# Mutating a minibinder against a Hyphomicrobiales response regulator receiver protein

The target is a response regulator receiver protein from Hyphomicrobiales.

Target sequence: MSSPAVSSPVVALVAEDEFLLRMEAADTLTDAGFTVLEVTTADDALRFLEERDGVDLLFTDVNMPGDLSGFDLAREVAGRWPEITIIVCSGATRPEPGDLPEKARFIDKPYSATLVQQILRELRAA

Starting binder sequence: EIRIYKEGDYFRFDFIEDGKIVRRKYFVISSKISTLEYALEILKQLVEYYFGNKKYNIKVYFYEVQ

All structures and binding effects described here are computed predictions, and none has been measured.

## Design 1

S31->I + Y49->R lowers predicted affinity. In the parent, the binder's loop residue S31 hydrogen-bonds to the target's D44 and R47, while Y49, on the binder's helix, lies against the target's F19, L20 and M23. The variant cannot be placed reliably on the target. Isoleucine has no hydroxyl to offer and arginine brings charge to a hydrophobic patch, so either could be responsible. The starting sequence remains the parent.

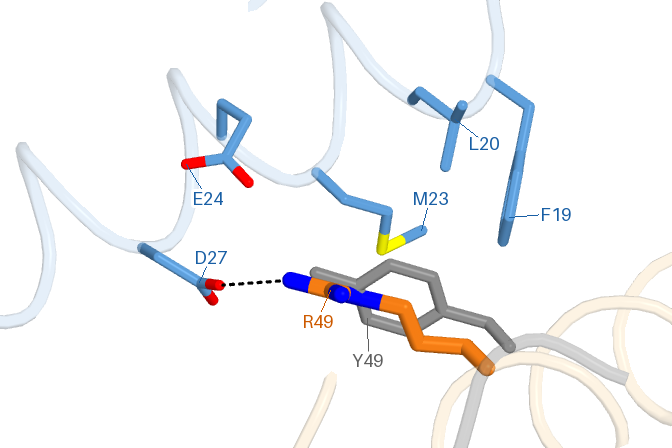
Y49->R with target residues F19, L20, M23, E24 and D27; in the close-ups the old side chain is gray, the new one orange and the target's residues blue. Here and below, any dashes link polar atoms that lie close in one sampled model; a bond that most other predictions lack is treated as absent in the text.

## Design 2

Q66->N leaves the modelled interaction essentially unchanged. This is the binder's last residue, and neither amide makes a lasting contact with the target. Q66 stays.

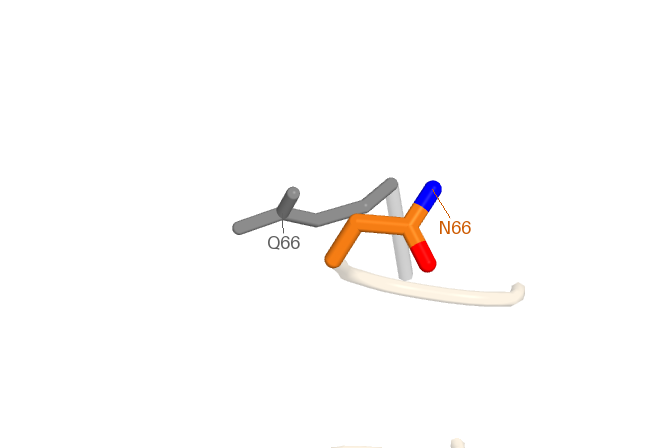
Q66->N, with no target residue near enough to draw.

## Design 3

With T35->A + Y49->V, the modelled interaction gets stronger. Binder position 35 is helical and off the interface before and after. At 49, valine keeps the contacts with the target's F19 and M23 but gives up L20. Elsewhere, the binder's K25 and L46 lose touch with M23, and its E7 gains a backbone hydrogen bond to the target's R52.

A compact hydrophobic side chain may seat more easily on this patch, or alanine may help because it favors a helix more than threonine does. The two effects cannot be separated, and both mutations go into the new parent.

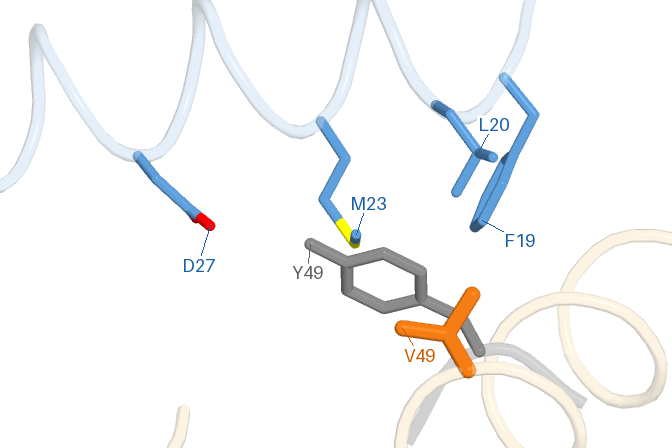
Y49->V beside the target's F19, L20, M23 and D27.

## Design 4

Predicted affinity is higher with E1->M. The residue opens the binder's first strand, and neither glutamate nor methionine engages the target consistently, so the contacts do not explain the gain. Removing a negative charge could help against an acidic target, but that is conjecture. M1 is carried forward.

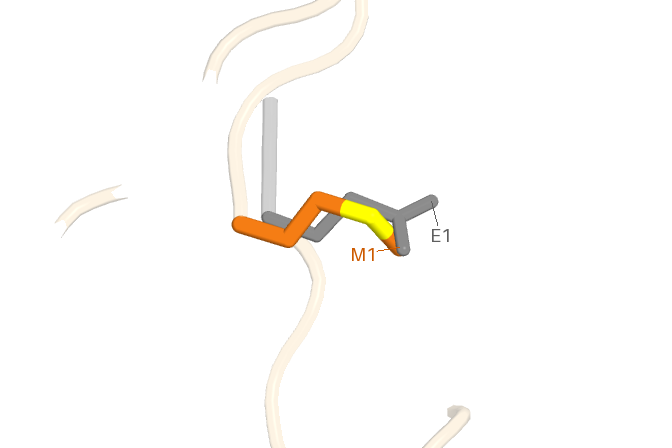
E1->M, where no target residue lies close enough to be shown.

## Design 5

R12->T + S30->N makes no appreciable difference to predicted affinity. Position 12, on the binder's second strand, stays clear of the target. The binder's loop residue S30 only grazes the target's D44, and asparagine adds a similarly faint contact with T40. This looks like a polar swap at the rim, and the parent is kept.

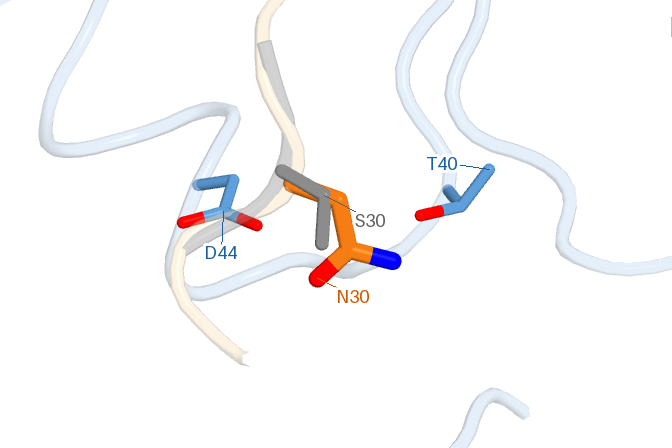
S30->N near the target's T40 and D44.

## Design 6

The modelled interaction holds steady with K32->N. In its binder loop, the lysine brushes the target's T41 and P65, while the shorter asparagine has no persistent partner. Those glancing contacts evidently contribute little. The mutation is not adopted.

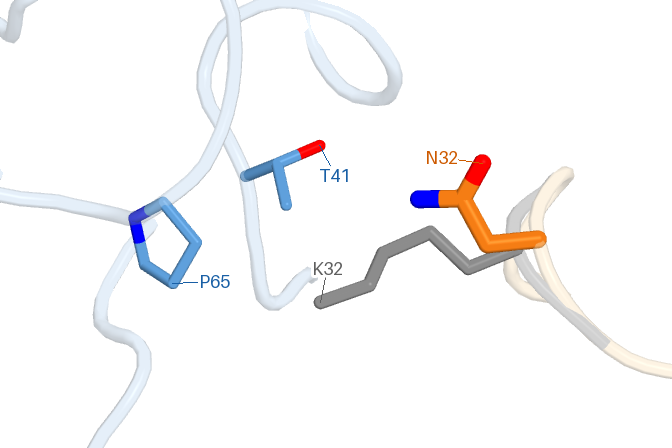
K32->N with the target's T41 and P65.

## Design 7

F27->Y gives about the same predicted affinity as the parent. Either ring, projecting from the binder's third strand, rests against the target's E38. The added hydroxyl finds no hydrogen-bonding partner on the target, so the ring probably does whatever work is done here. F27 is retained.

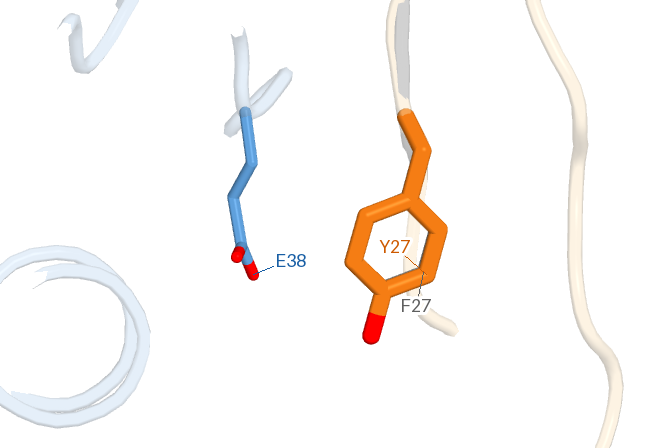
F27->Y against the target's E38.

## Design 8

Y26->F is also neutral for the modelled interaction. Y26, on the binder's third strand, lies along the target's T35, V36 and L37 and makes a backbone-to-backbone hydrogen bond with E38, the kind of bond that joins strands into a sheet. Phenylalanine preserves that bond and the contacts with T35 and L37, losing V36, while the binder's I29 picks up a backbone hydrogen bond to the target's R47. The hydroxyl appears dispensable, but the parent keeps Y26.

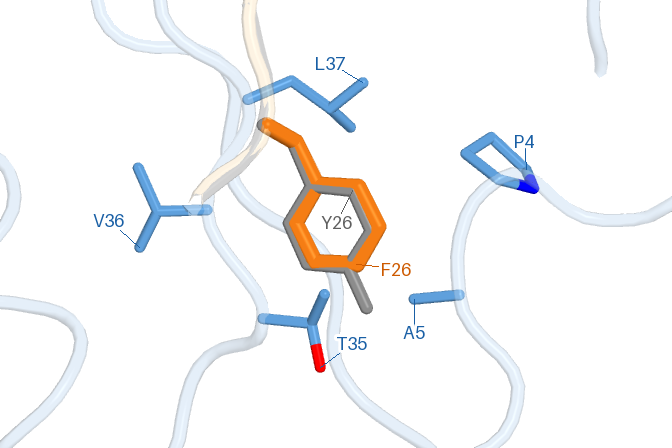
Y26->F among the target's P4, A5, T35, V36 and L37.

## Design 9

Predicted affinity is much lower with E7->H + Y10->R. In the parent, Y10 on the binder's second strand nestles against the target's P4, L37 and R52, and arginine retains only a trace of the L37 contact. E7, on the binder's first strand, skims the target's S3, P4 and R52, and histidine loses even that.

An aromatic ring suits both a leucine and the long side chain of an arginine, whereas a second arginine would bring like charges together. I suspect position 10, although the loss of E7's negative charge may contribute. Both mutations are dropped.

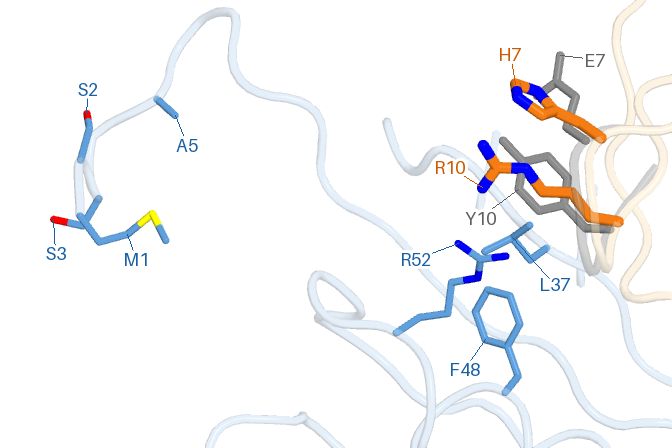
Y10->R and E7->H with the target's M1, S2, S3, A5, L37, F48 and R52.

## Design 10

S30->R has no clear effect on predicted affinity. The binder's serine just reaches the target's D44; arginine extends to T40 and R47 as well, but only lightly, and forms no salt bridge with D44. The backbone hydrogen bond from the binder's I29 to R47 reappears. As with asparagine, this rim position seems to accept a polar replacement without profiting, and S30 stays.

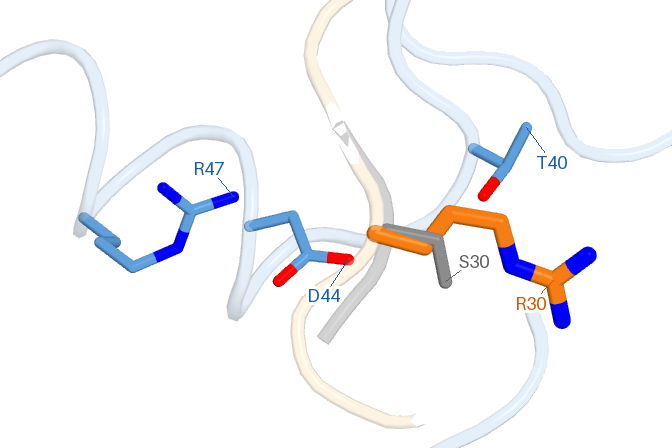
S30->R alongside the target's T40, D44 and R47.

## Design 11

With V28->L, the modelled interaction gets far weaker. V28 sits on the binder's third strand, with its side chain against the target's L37, V39 and F48 and its backbone hydrogen-bonded to E38. With leucine, the prediction no longer settles on a dependable binding mode.

This single mutation is conservative in chemistry, so shape is the likely problem. Valine is short, beta-branched and well suited to a strand, while leucine's extra reach may crowd the site and disturb the backbone pairing. The parent keeps V28.

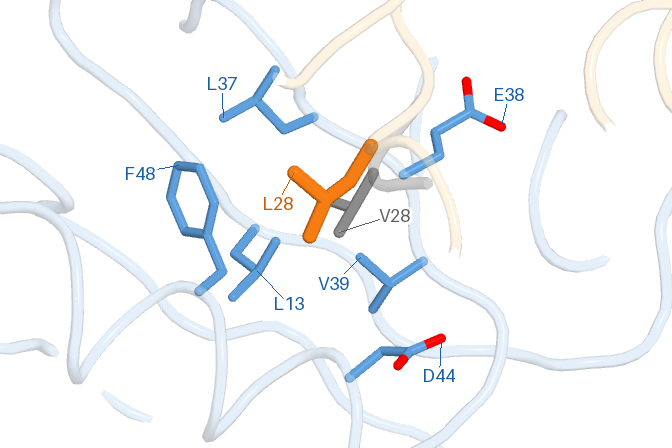
V28->L surrounded by the target's L13, L37, E38, V39, D44 and F48.

## Design 12

D9->N leaves predicted affinity about where it was. The binder's loop residue D9 leans on the target's F48 and R52 and forms a salt bridge with R52, but it also lies near the like-charged E51. Asparagine keeps F48, gives up R52 and hydrogen-bonds to E51. The lost attraction and the relieved repulsion plausibly cancel, and the parent is unchanged.

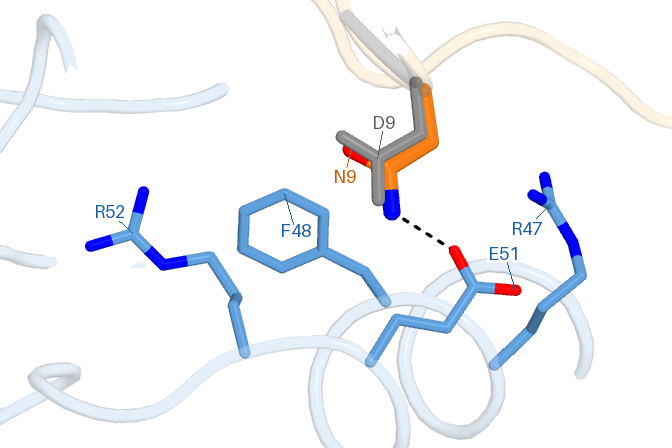
D9->N with the target's R47, F48, E51 and R52.

## Design 13

V28->N + L46->E brings a large fall in predicted affinity. In the parent, the binder's V28 meets the target's L37, V39 and F48, and L46 on the binder's helix contacts the target's F19. The variant has no trustworthy placement. Each mutation puts a polar or charged group against a hydrophobic surface, where shedding water would be costly, so either could account for the loss. Neither is kept.

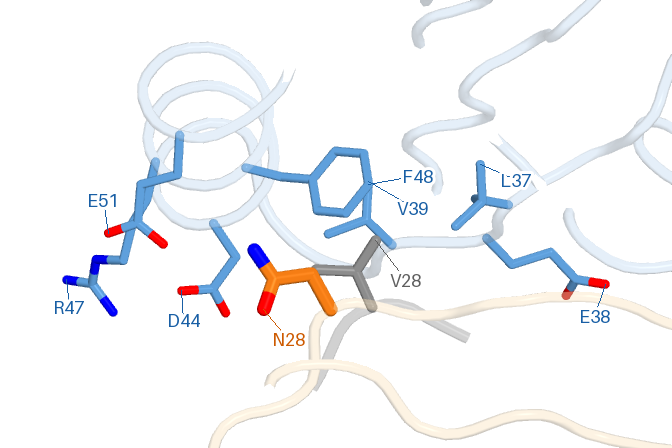
V28->N, with the variant laid onto the earlier design's pose, among the target's L37, E38, V39, D44, R47, F48 and E51.

## Design 14

The modelled interaction is much weaker with E7->D + V28->S. Again the position of the binder becomes too uncertain to read new contacts. The binder's E7 has only marginal contacts with the target's S3, P4 and R52, so position 28 is the likelier cause, though it is not tested alone here. Serine is small and polar and would cover the target's L37, V39 and F48 poorly. Together with leucine and asparagine, it suggests that both shape and hydrophobicity matter. The parent stands.

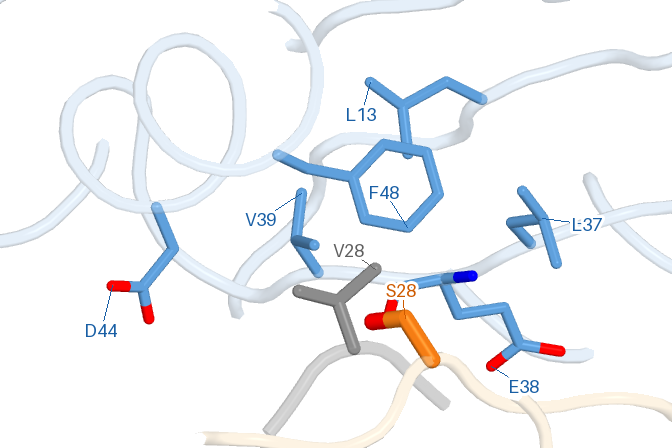
V28->S with the target's L13, L37, E38, V39, D44 and F48.

## Design 15

E7->D + Y10->V sharply lowers predicted affinity. Valine at binder position 10 contacts the target's F48 in place of the tyrosine's P4, L37 and R52, and D7 makes a backbone hydrogen bond to R52. The changes spread: the binder's D9 loses F48 and its salt bridge with R52, and its S31 loses a hydrogen bond to D44. The binder's K32 also comes near the like-charged target residue R47.

New contacts from the binder's Y38 to the target's T40, a hydrogen bond, and from Y50 to M23 evidently do not compensate. The tyrosine ring may brace this whole corner, but both replacements of Y10 come with a mutation at 7, so that remains an inference. The design is set aside.

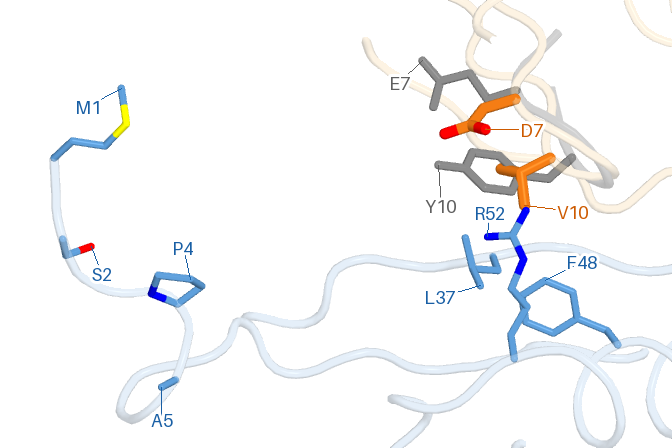
Y10->V and E7->D with the target's M1, S2, P4, A5, L37, F48 and R52.

## Design 16

Predicted affinity is effectively the same with I29->V. In the binder loop after the third strand, isoleucine has a slight contact with the target's D44, while valine makes a backbone hydrogen bond to R47. That bond also appears with isoleucine in other neutral designs, so it needs no valine and seems to add little. I29 stays.

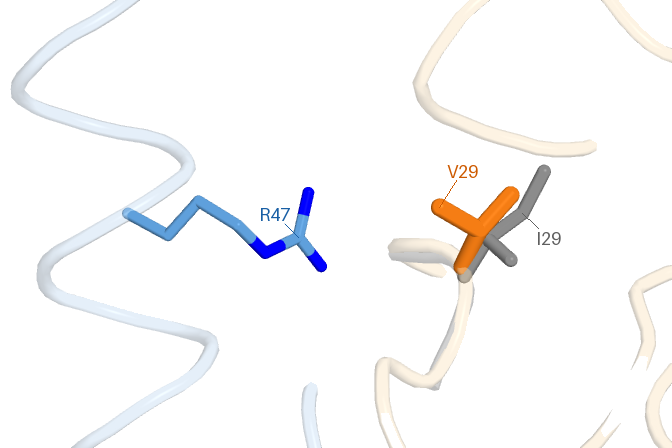
I29->V next to the target's R47.

## Design 17

D9->Y makes the modelled interaction far weaker. The tyrosine lies against the target's F48 and E51 and hydrogen-bonds to E51, but the aspartate's salt bridge with R52 is gone and the binder shifts on the target. The binder's Y10 loses its contact with R52, while its Y50 gains one with M23.

Asparagine also gives up the salt bridge and bonds to E51, with no penalty. The more likely trouble is therefore the bulk of the ring, which may push the binder out of position. D9 is retained.

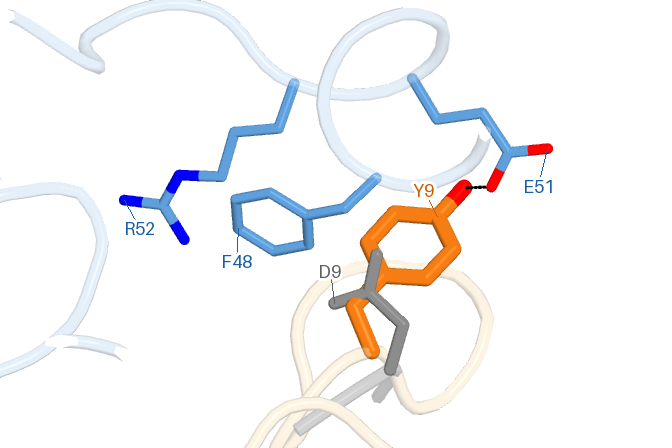
D9->Y beside the target's F48, E51 and R52.

## Design 18

V65->M produces no real change in predicted affinity. Neither side chain, on the binder's fourth strand, holds a contact with the target. The backbone hydrogen bond between the binder's I29 and the target's R47 turns up once more, again without apparent benefit. The parent keeps V65.

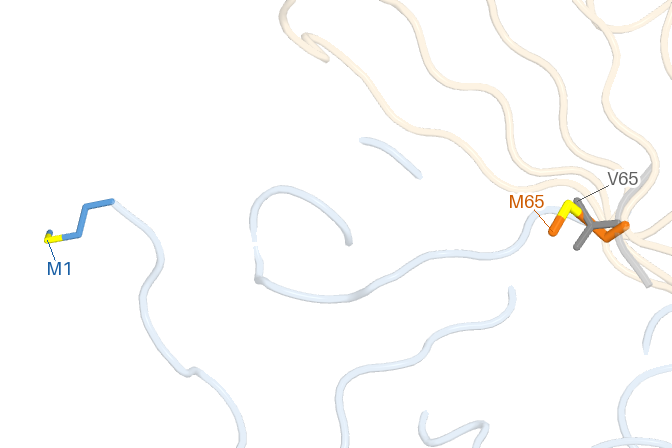
V65->M with the target's M1.

## Design 19

With I42->L, predicted affinity is higher. Isoleucine at this position on the binder's helix has no regular target partner, whereas leucine just reaches the target's R22. So light a contact hardly explains the gain. Leucine also favors helices more than isoleucine does, and may steady the segment that faces the target's F19. The mutation is kept.

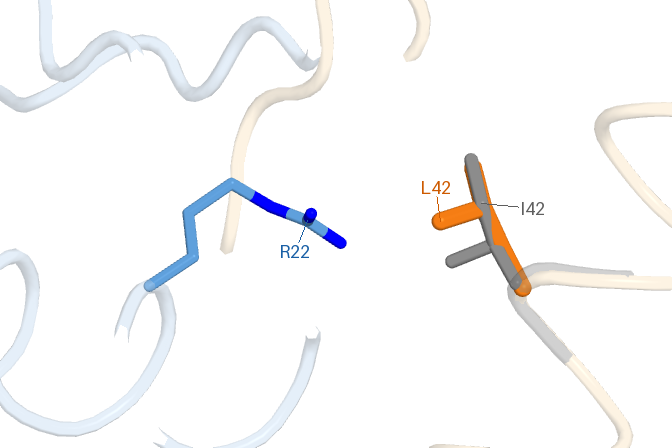
I42->L near the target's R22.

## The resulting binder

Design 19 is the best overall, carrying E1->M + T35->A + I42->L + Y49->V. Its predicted affinity is far higher than that of the starting binder, and its interface is modelled with confidence.

Final binder sequence: MIRIYKEGDYFRFDFIEDGKIVRRKYFVISSKISALEYALELLKQLVEVYFGNKKYNIKVYFYEVQ

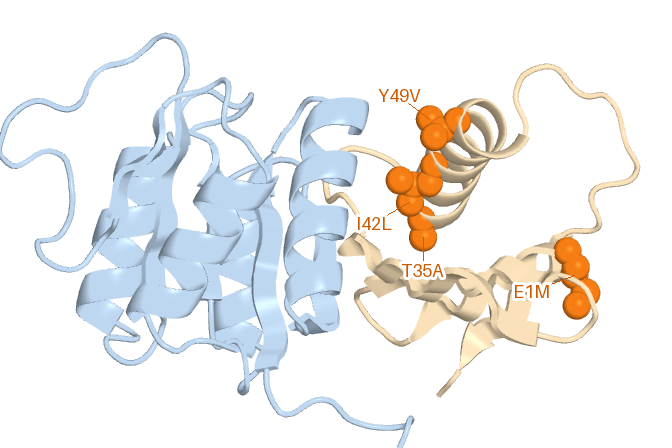
The whole final complex, with the target pale blue, the binder pale orange and the side chains that differ from the start as orange spheres.

## What this target wants from a binder

The predictions favor a binder strand that pairs with the target's strand at E38, through the backbones of binder residues 26 and 28. Position 28 is best served by valine against the target's L37, V39 and F48; even leucine is poorly tolerated, and both designs with polar replacements fare badly. Binder positions 26 and 27 accept either phenylalanine or tyrosine. Alongside them, the binder's K25 forms salt bridges with the target's D27 and E38, though it is never varied.

Around the target's F48 and R52, the models prefer a small polar residue at binder position 9, aspartate or asparagine, and disfavor a bulky tyrosine. At 10 they appear to prefer keeping tyrosine against the target's L37 and R52. The binder's S31 supplies hydrogen bonds to the target's D44 and is probably worth preserving, while the mutations tried at neighboring positions 29, 30 and 32 matter little.

The target's helical patch at F19 and M23 is covered by the binder's Q45, L46 and V49. The predictions favor hydrophobic side chains at 46 and 49 and caution against charge there, although that evidence comes from paired mutations. They also favor M1, L42 and, in combination with V49, A35, all with little or no direct target contact. The modelled gains come from leaving the central strand contacts intact and adjusting the helix and the N-terminus.